# Designing a nanobody against a PTS EIIA type-2 domain-containing protein

The target is a PTS EIIA type-2 domain-containing protein from Propionispora sp. 2/2-37.

Target sequence: MQAKRLPFMPYNIESFRFYGPLNLENEQCYNAVRVKTKGDTPMDITAIINTGTILFDLPAQSKVEAITQLAGCLQKNGIITNRNSFVADVLDREKKFSTAIGFGLAIPHAKSSCVLRPAIAVGKLARAINYSDAKGEEEWVNILFLIAVSEESNNEHIAILSQLSRKFMDESFRQRLTQAQNPDEMLQCLQGL

Starting nanobody, numbered sequentially rather than by an antibody scheme: QVQLVESGGGLVQAGGSLRLSCAASGNLSSLRPYGWYRQTPGSQRELVATILILAIIGAGNTNYVDSVKGRFTISGDNAKNTVYLQMSSLKPEDTAVYYCNLKMGSRGTPEEYYYWGQGTQVTVSS

The predicted pose of the binder on its target:
């Protein structure tokens, strides 16, 4: 397979930056080097997304506003029982590791007792927001995938995150996400590869 | 802004083992699709193994080309920002320069960048 032409960053800077800002205190990161999920059937992520939880032109101006607006959508759709409790759980998770993944995308998520069934709320922002909490850092996000799983679930969030991450590696998929203009188009993009 | 440094190559007899390392530094994202590639003189780089690391859960999906399945294992260590290729049951056909590759997303757009290390030589003698 011949790779497409890619920019190669000219970075022969000898100053090695120690890269420790990804929450070195997260014990899960210390223990998880290689994960194989036994018996996994590829999860059909379209079974946990519907047009009622896909929002366009969200007016949020911050990470907290965006997550809160999407959680409100989940509550309105009967997926979570308490918006503020779920948002708190998501933001606690965000403190451990930022869920921005590049490409203008973020995958905020939580296991929460407020969640009645697994679901994803998708938000395409009216304007990109800076998702980084660190001073001097920028991580611009245009589209959020807010992932909700119940406290009782057993690694279900790992399966969802893994499947989405694989789809996000496809450049044409990312382009179609960016080009989608309404929830039906977004859902079609998520159903197709 | 991202630098990859491979190490661990060398000379080994057929049937032997080596462990390659790829240390990443710079502004790394939470989603880190690494690949190991290899190249012999006169040929294009060929894929060997990939690991898609999602650092926020400490998990990674792995894939291998058929010629190395069961012999090579790719893994990662998020605390060290390092990916490994454990090579076992080495054959003379595995002789090549091995390169580490990382795909990174542009911040704020759907575009991507690839970063390459300088490579490490693996030589398997009969």

Every structure and binding outcome here is a computed prediction, and none has been measured experimentally.

## 1. What does Tyr114Asp do in CDR3?

This candidate is predicted to bind better and becomes the best design so far. Tyrosine rests against target Leu6. Aspartate keeps that contact and adds a hydrogen bond to the Leu6 backbone, a natural partner for a carboxylate. That bond may explain the gain, though the nanobody also repositions.

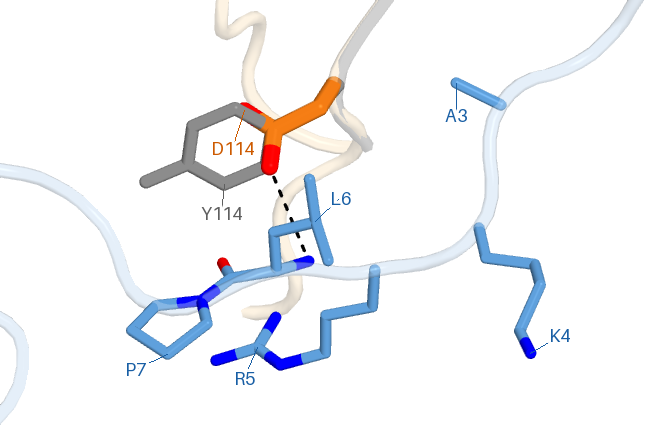
Tyr114Asp near target Arg5, Leu6 and Pro7, with the old side chain overlaid in gray, the new one in orange and target residues in blue. The close-ups each come from a single predicted structure, whose polar contacts are dashed; the discussion ignores those that don't recur across predictions.

## 2. How do Leu31Phe, Ala59Leu and Tyr113Trp fare together?

Computed binding goes down, so all three are dropped. In CDR1, phenylalanine keeps leucine's contacts with target Ile101, Ser165 and Met169 and adds Phe103. Binder Leu59 newly reaches target Ser162, while Trp113 finds no lasting partner. Binder Leu52 and Leu54 lose target Arg166 and Leu161, respectively, so the added bulk may disturb CDR2.

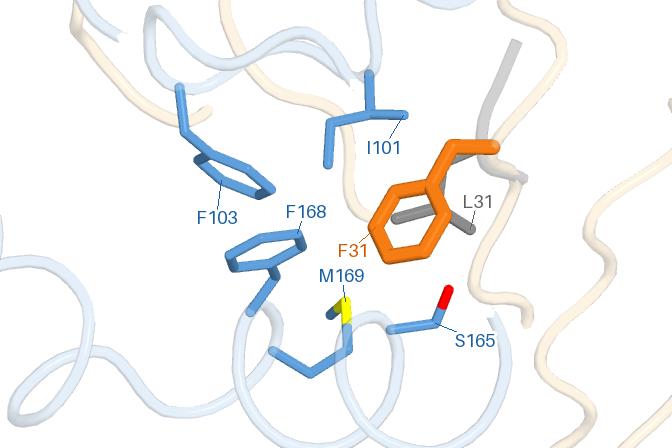
Leu31Phe among target Ile101, Phe103, Ser165 and Met169.

## 3. What happens with Leu52Val in CDR2?

The result is a predicted loss, and leucine stays. It spans target Tyr11 and the helix residues Ser165, Arg166 and Met169, whereas valine reaches only Met169. The shorter side chain probably cannot cover this surface.

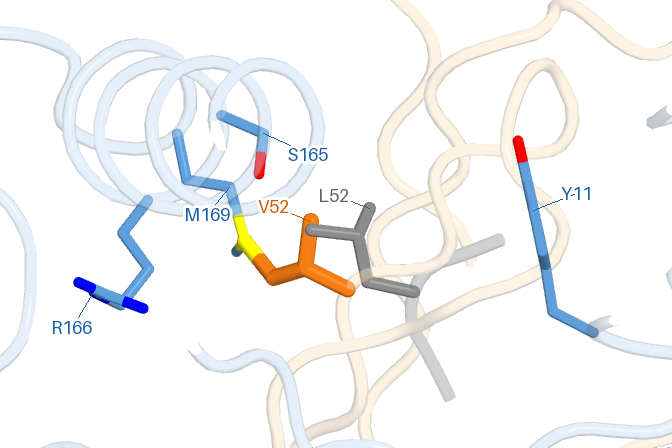
Leu52Val beside target Tyr11, Ser165, Arg166 and Met169.

## 4. What comes of Pro33Leu in CDR1?

Pro33Leu brings a large predicted gain and is carried forward. Proline touches target Tyr11 and Met169; leucine keeps only Met169, while binder Ser30 now meets target Ile101. These contacts hardly explain so big a change. Leucine may fit the nonpolar methionine better, or removing proline's ring may let the loop relax.

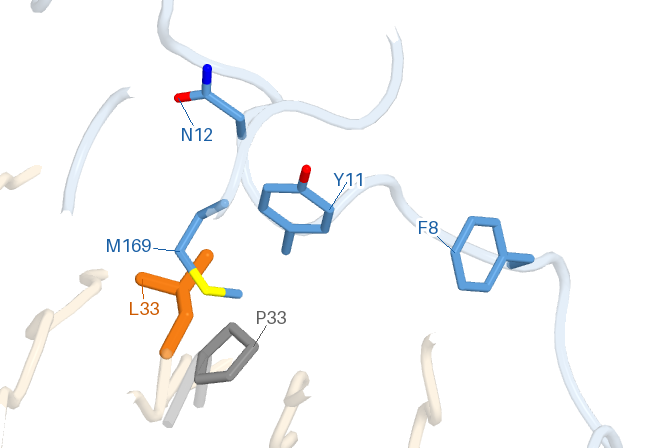
Pro33Leu near target Phe8, Tyr11 and Met169.

## 5. What do Ser30Tyr, Leu33Met and Thr109Asp do as a set?

This candidate is predicted to bind far worse and is set aside. In CDR1, Tyr30 adds target Ser98 to the existing Ile101 contact, and Met33 still meets target Met169. In CDR3, Asp109 only grazes the target, as threonine does. The binder moves, but the contacts reveal neither the cause nor the mutation responsible.

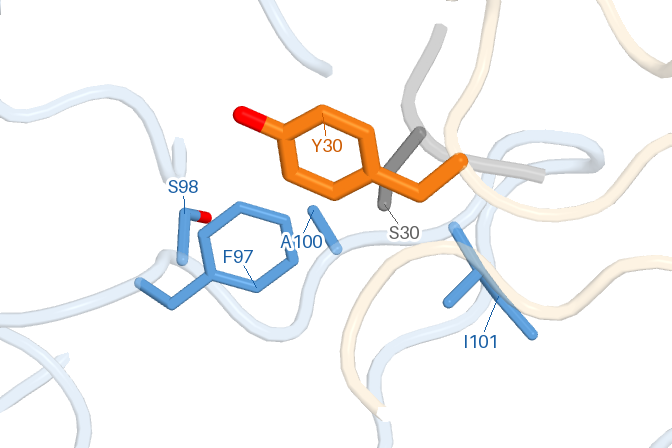
Ser30Tyr alongside target Phe97, Ser98 and Ile101.

## 6. How does the combination of Ala55Val, Gly108Arg and Pro110Thr fare?

Computed binding goes up, making this the best design so far. Three positions with little or no contact now engage target loops. In CDR2, Val55 lies against target Phe97. In CDR3, Arg108 forms a salt bridge with target Glu138, and Thr110 settles against Phe103. Binder Ser30 also hydrogen-bonds to the backbone of target Ala100. The pairings make chemical sense, but the credit belongs to the set.

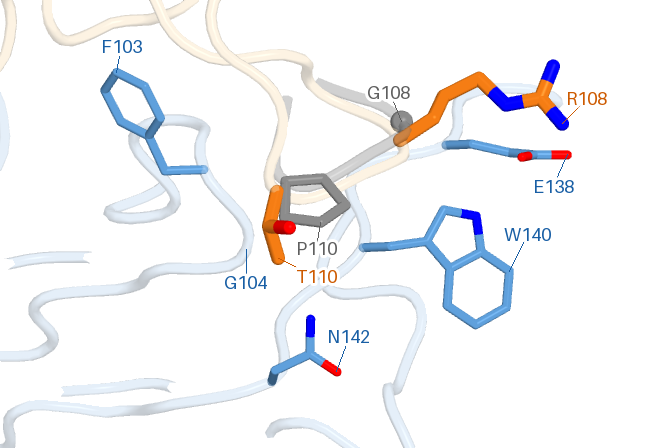
Pro110Thr and Gly108Arg near target Phe103, Glu138 and Trp140, with the old binder overlaid.

## 7. What follows from Leu54Ala, Ile56Arg and Arg108Trp?

The trio gives a predicted loss and is not kept. Binder positions 54 and 56 both give up target Ile107, although Arg56 still touches Phe97. Trp108 trades the salt bridge for contact with target Glu138 and Trp140. Binder Val55 and Ile57 also lose target Phe97 and Ile158, respectively, suggesting that CDR2's hydrophobic patch loosens.

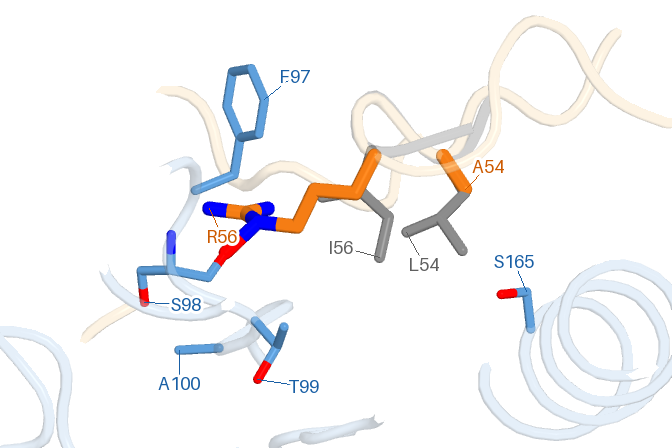
Ile56Arg and Leu54Ala near target Phe97, Thr99 and Ser165, with the old binder overlaid.

## 8. What does Arg107His do in CDR3?

Predicted binding is about the same, so arginine stays. Its salt bridges with target Glu137 and Glu139 give way to a hydrogen bond from histidine to Glu139, while the backbone bond with target Trp140 survives. A polar partner seems sufficient here, even without a full positive charge.

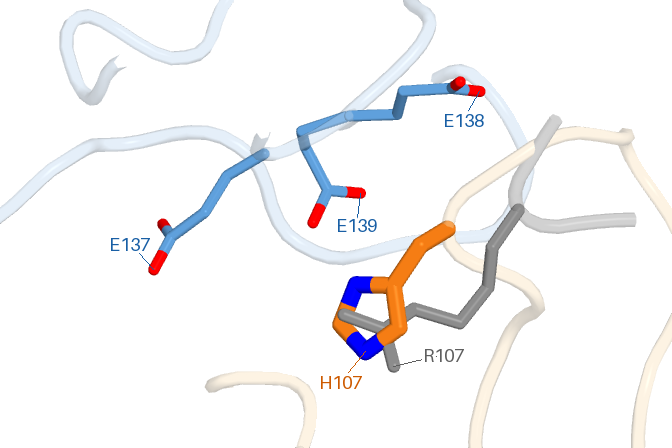
Arg107His facing target Glu137, Glu138 and Glu139.

## 9. How do Ser29Ile, Leu52Phe and Gly58Thr work together?

Computed binding drops sharply, and the set is discarded. Binder Ile29 and Thr58 gain contacts with target Ile101 and Gly20, respectively, while Phe52 keeps target Arg166 and Met169 but loses Ser165. As the binder shifts, its Arg107 and Glu112 lose their salt bridges to target Glu137 and Arg174. Larger side chains may unseat the loops, though no single mutation can be blamed.

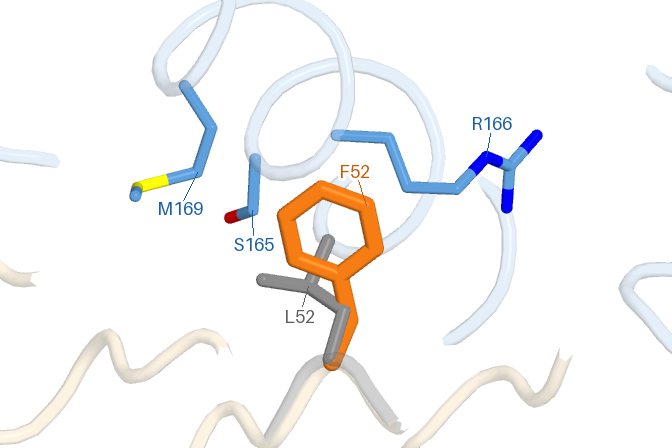
Leu52Phe at target Ser165, Arg166 and Met169, with the old binder overlaid.

## 10. What happens with Gly105Arg in CDR3?

The candidate is predicted to bind far worse and is dropped, though its placement is too uncertain for contacts to be read. The original glycine skims target Gly102 and Phe103, and neighboring binder Ser106 bonds backbone to backbone with Phe103. Arginine may not fit there, or the loop may need glycine's flexibility.

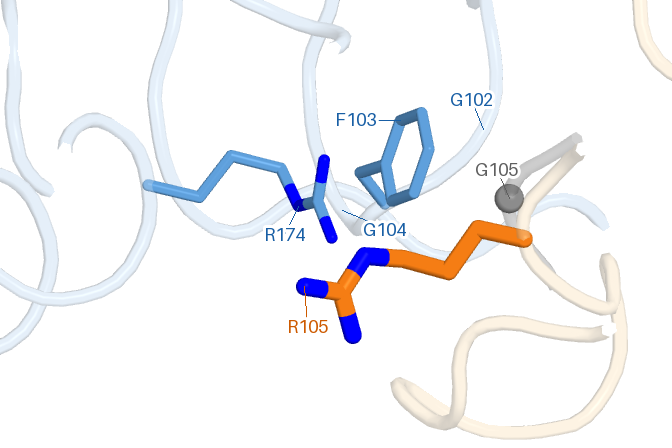
Gly105Arg laid onto the earlier design's pose, near target Gly102, Phe103 and Arg174.

## 11. What comes of Arg108Tyr in CDR3?

Computed binding barely moves, and arginine is retained. Tyrosine leans against target Glu138 in place of the salt bridge, and binder Ile56 gains a backbone hydrogen bond to target Arg93. The charge pair appears replaceable, so it may not be what drives the gain in candidate 6.

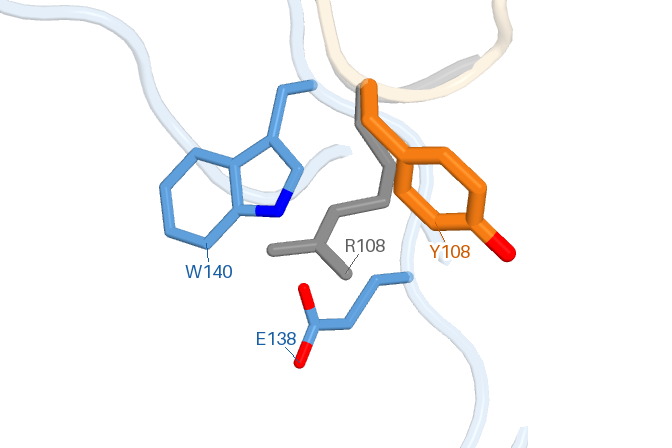
Arg108Tyr beside target Glu138 and Trp140, with the old binder overlaid.

## 12. What does Ile56Ala do in CDR2?

There is no clear predicted change, so isoleucine stays. Alanine gives up target Phe97 and Ile107, but touches Thr99 and hydrogen-bonds through its backbone to Arg93. Binder Leu31 and Leu54 make new contacts with target Ile101, which may compensate for the smaller side chain.

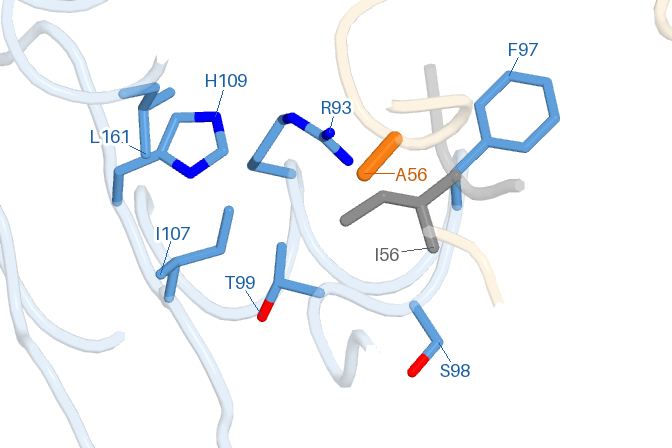
Ile56Ala among target Arg93, Phe97, Thr99 and Ile107.

## 13. How do Leu52Ile, Val55Pro and Gly58Asn fare in CDR2?

This candidate is predicted to bind about as well as the best design so far and does not replace it. Ile52 holds target Arg166 and Met169 but loses Ser165. Pro55 only brushes target Phe97, and Asn58, like glycine, has no stable partner. Isoleucine matches leucine in size, which may let it keep the Arg166 contact that valine loses.

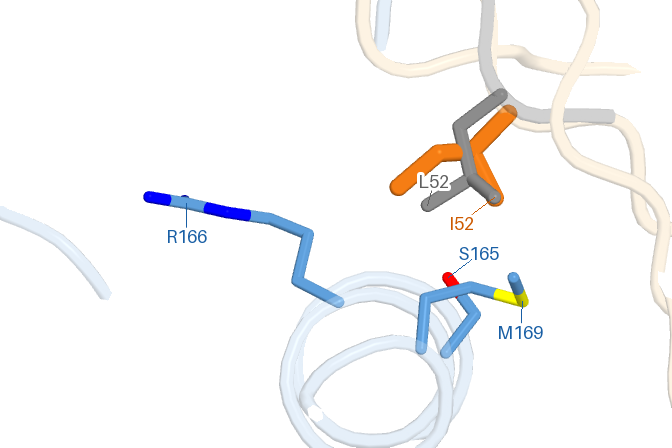
Leu52Ile next to target Ser165, Arg166 and Met169.

## 14. What follows from Leu31Thr in CDR1?

A large predicted loss follows, and leucine is kept. Leucine links target Ile101, in a loop, with Ser165 and Met169 on the helix. Threonine loses Ser165, as does binder Leu52, and binder Leu54 leaves target Ile107. A smaller, more polar residue probably fills this mostly hydrophobic site poorly and unsettles CDR2.

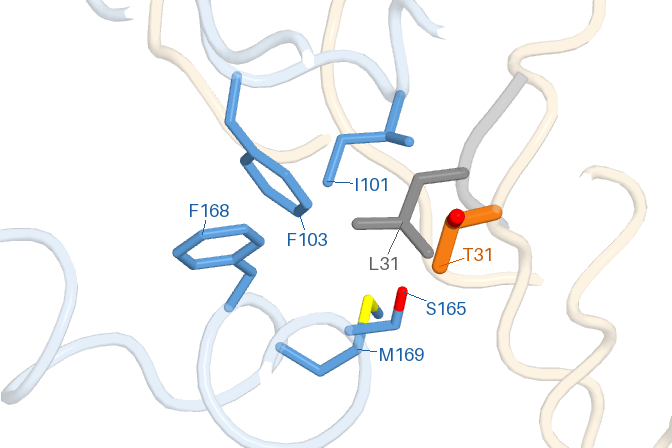
Leu31Thr between target Ile101, Ser165 and Met169.

## 15. What happens with Ile57Val in CDR2?

Computed binding holds level, and the mutation is not adopted. Valine keeps isoleucine's contact with target Ile158 and adds Leu161, while binder Val55 slips off target Phe97. Either branched, nonpolar side chain seems to suit these helix residues.

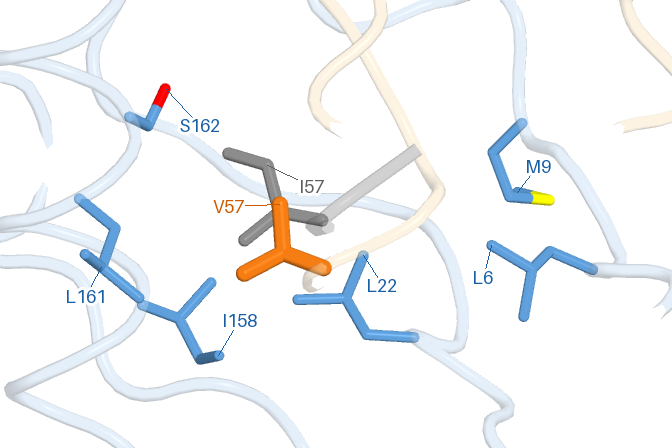
Ile57Val near target Ile158, Leu161 and Ser162.

## 16. What does Ile56Gln do in CDR2?

Predicted binding is essentially unchanged, so isoleucine remains. Glutamine keeps target Phe97, loses Ile107, reaches Thr99 and hydrogen-bonds to the Ser98 backbone. Together with the alanine result, this suggests that polar contacts and nearby adjustments can stand in for isoleucine's hydrophobic surface.

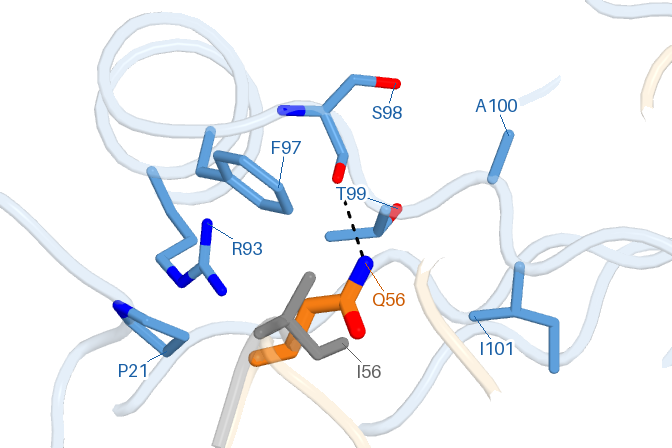
Ile56Gln alongside target Phe97, Ser98 and Thr99.

## 17. What comes of Thr109Val in CDR3?

Computed binding goes down, and threonine stays. Both residues make only glancing contact with target Phe103 and Gly104, so the contacts do not explain the loss. The two are similar in shape, and threonine's hydroxyl may help by supporting the loop or facing water.

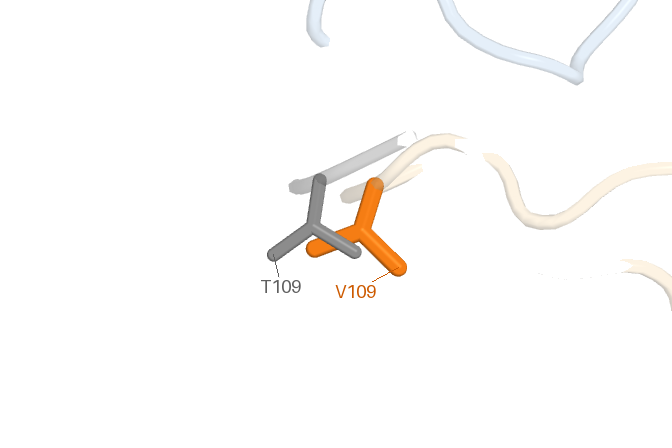
Thr109Val, with no target residue close enough to be drawn.

## What does this target want from a binder?

The best design overall is candidate 6, carrying Pro33Leu, Ala55Val, Gly108Arg, Pro110Thr and Tyr114Asp. It is predicted to bind far better than the starting nanobody, with a confidently modelled interface.

Final sequence: QVQLVESGGGLVQAGGSLRLSCAASGNLSSLRLYGWYRQTPGSQRELVATILILVIIGAGNTNYVDSVKGRFTISGDNAKNTVYLQMSSLKPEDTAVYYCNLKMGSRRTTEEYDYWGQGTQVTVSS

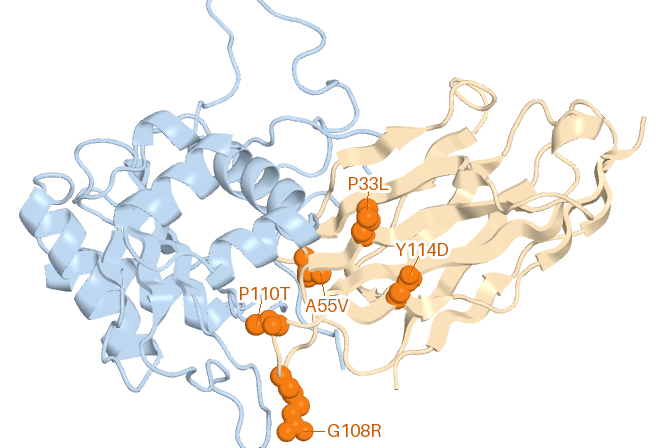
The final complex, with the target in pale blue, the binder in pale orange and side chains that differ from the start as orange spheres.

Above all, the predictions favor medium-sized hydrophobic side chains around target Met169: leucine at binder positions 31, 33 and 52. Leu31 also reaches target Ile101, and Leu52 reaches Ser165 and Arg166. Binder positions 54 to 57 extend this nonpolar surface over target Phe97, Ile107 and Ile158, with some freedom: position 56 accepts alanine or glutamine, and 57 accepts valine.

In CDR3, the predictions favor Gly105 and Thr109 in a loop that holds target Phe103 through Thr110, Glu112 and the Ser106 backbone, with Glu112 also pairing with target Arg174. Arginines at binder positions 107 and 108 complement target Glu137 to Glu139, though histidine at 107 or tyrosine at 108 does about as well. Aspartate is preferred to tyrosine at 114, although its contact with target Leu6 does not persist in the final model.

The single mutations to avoid are Leu31Thr, Leu52Val, Gly105Arg and Thr109Val. Aromatic residues at binder positions 30, 31 and 52 also call for caution, but they appear only in combinations with predicted losses, so their individual effects are unknown.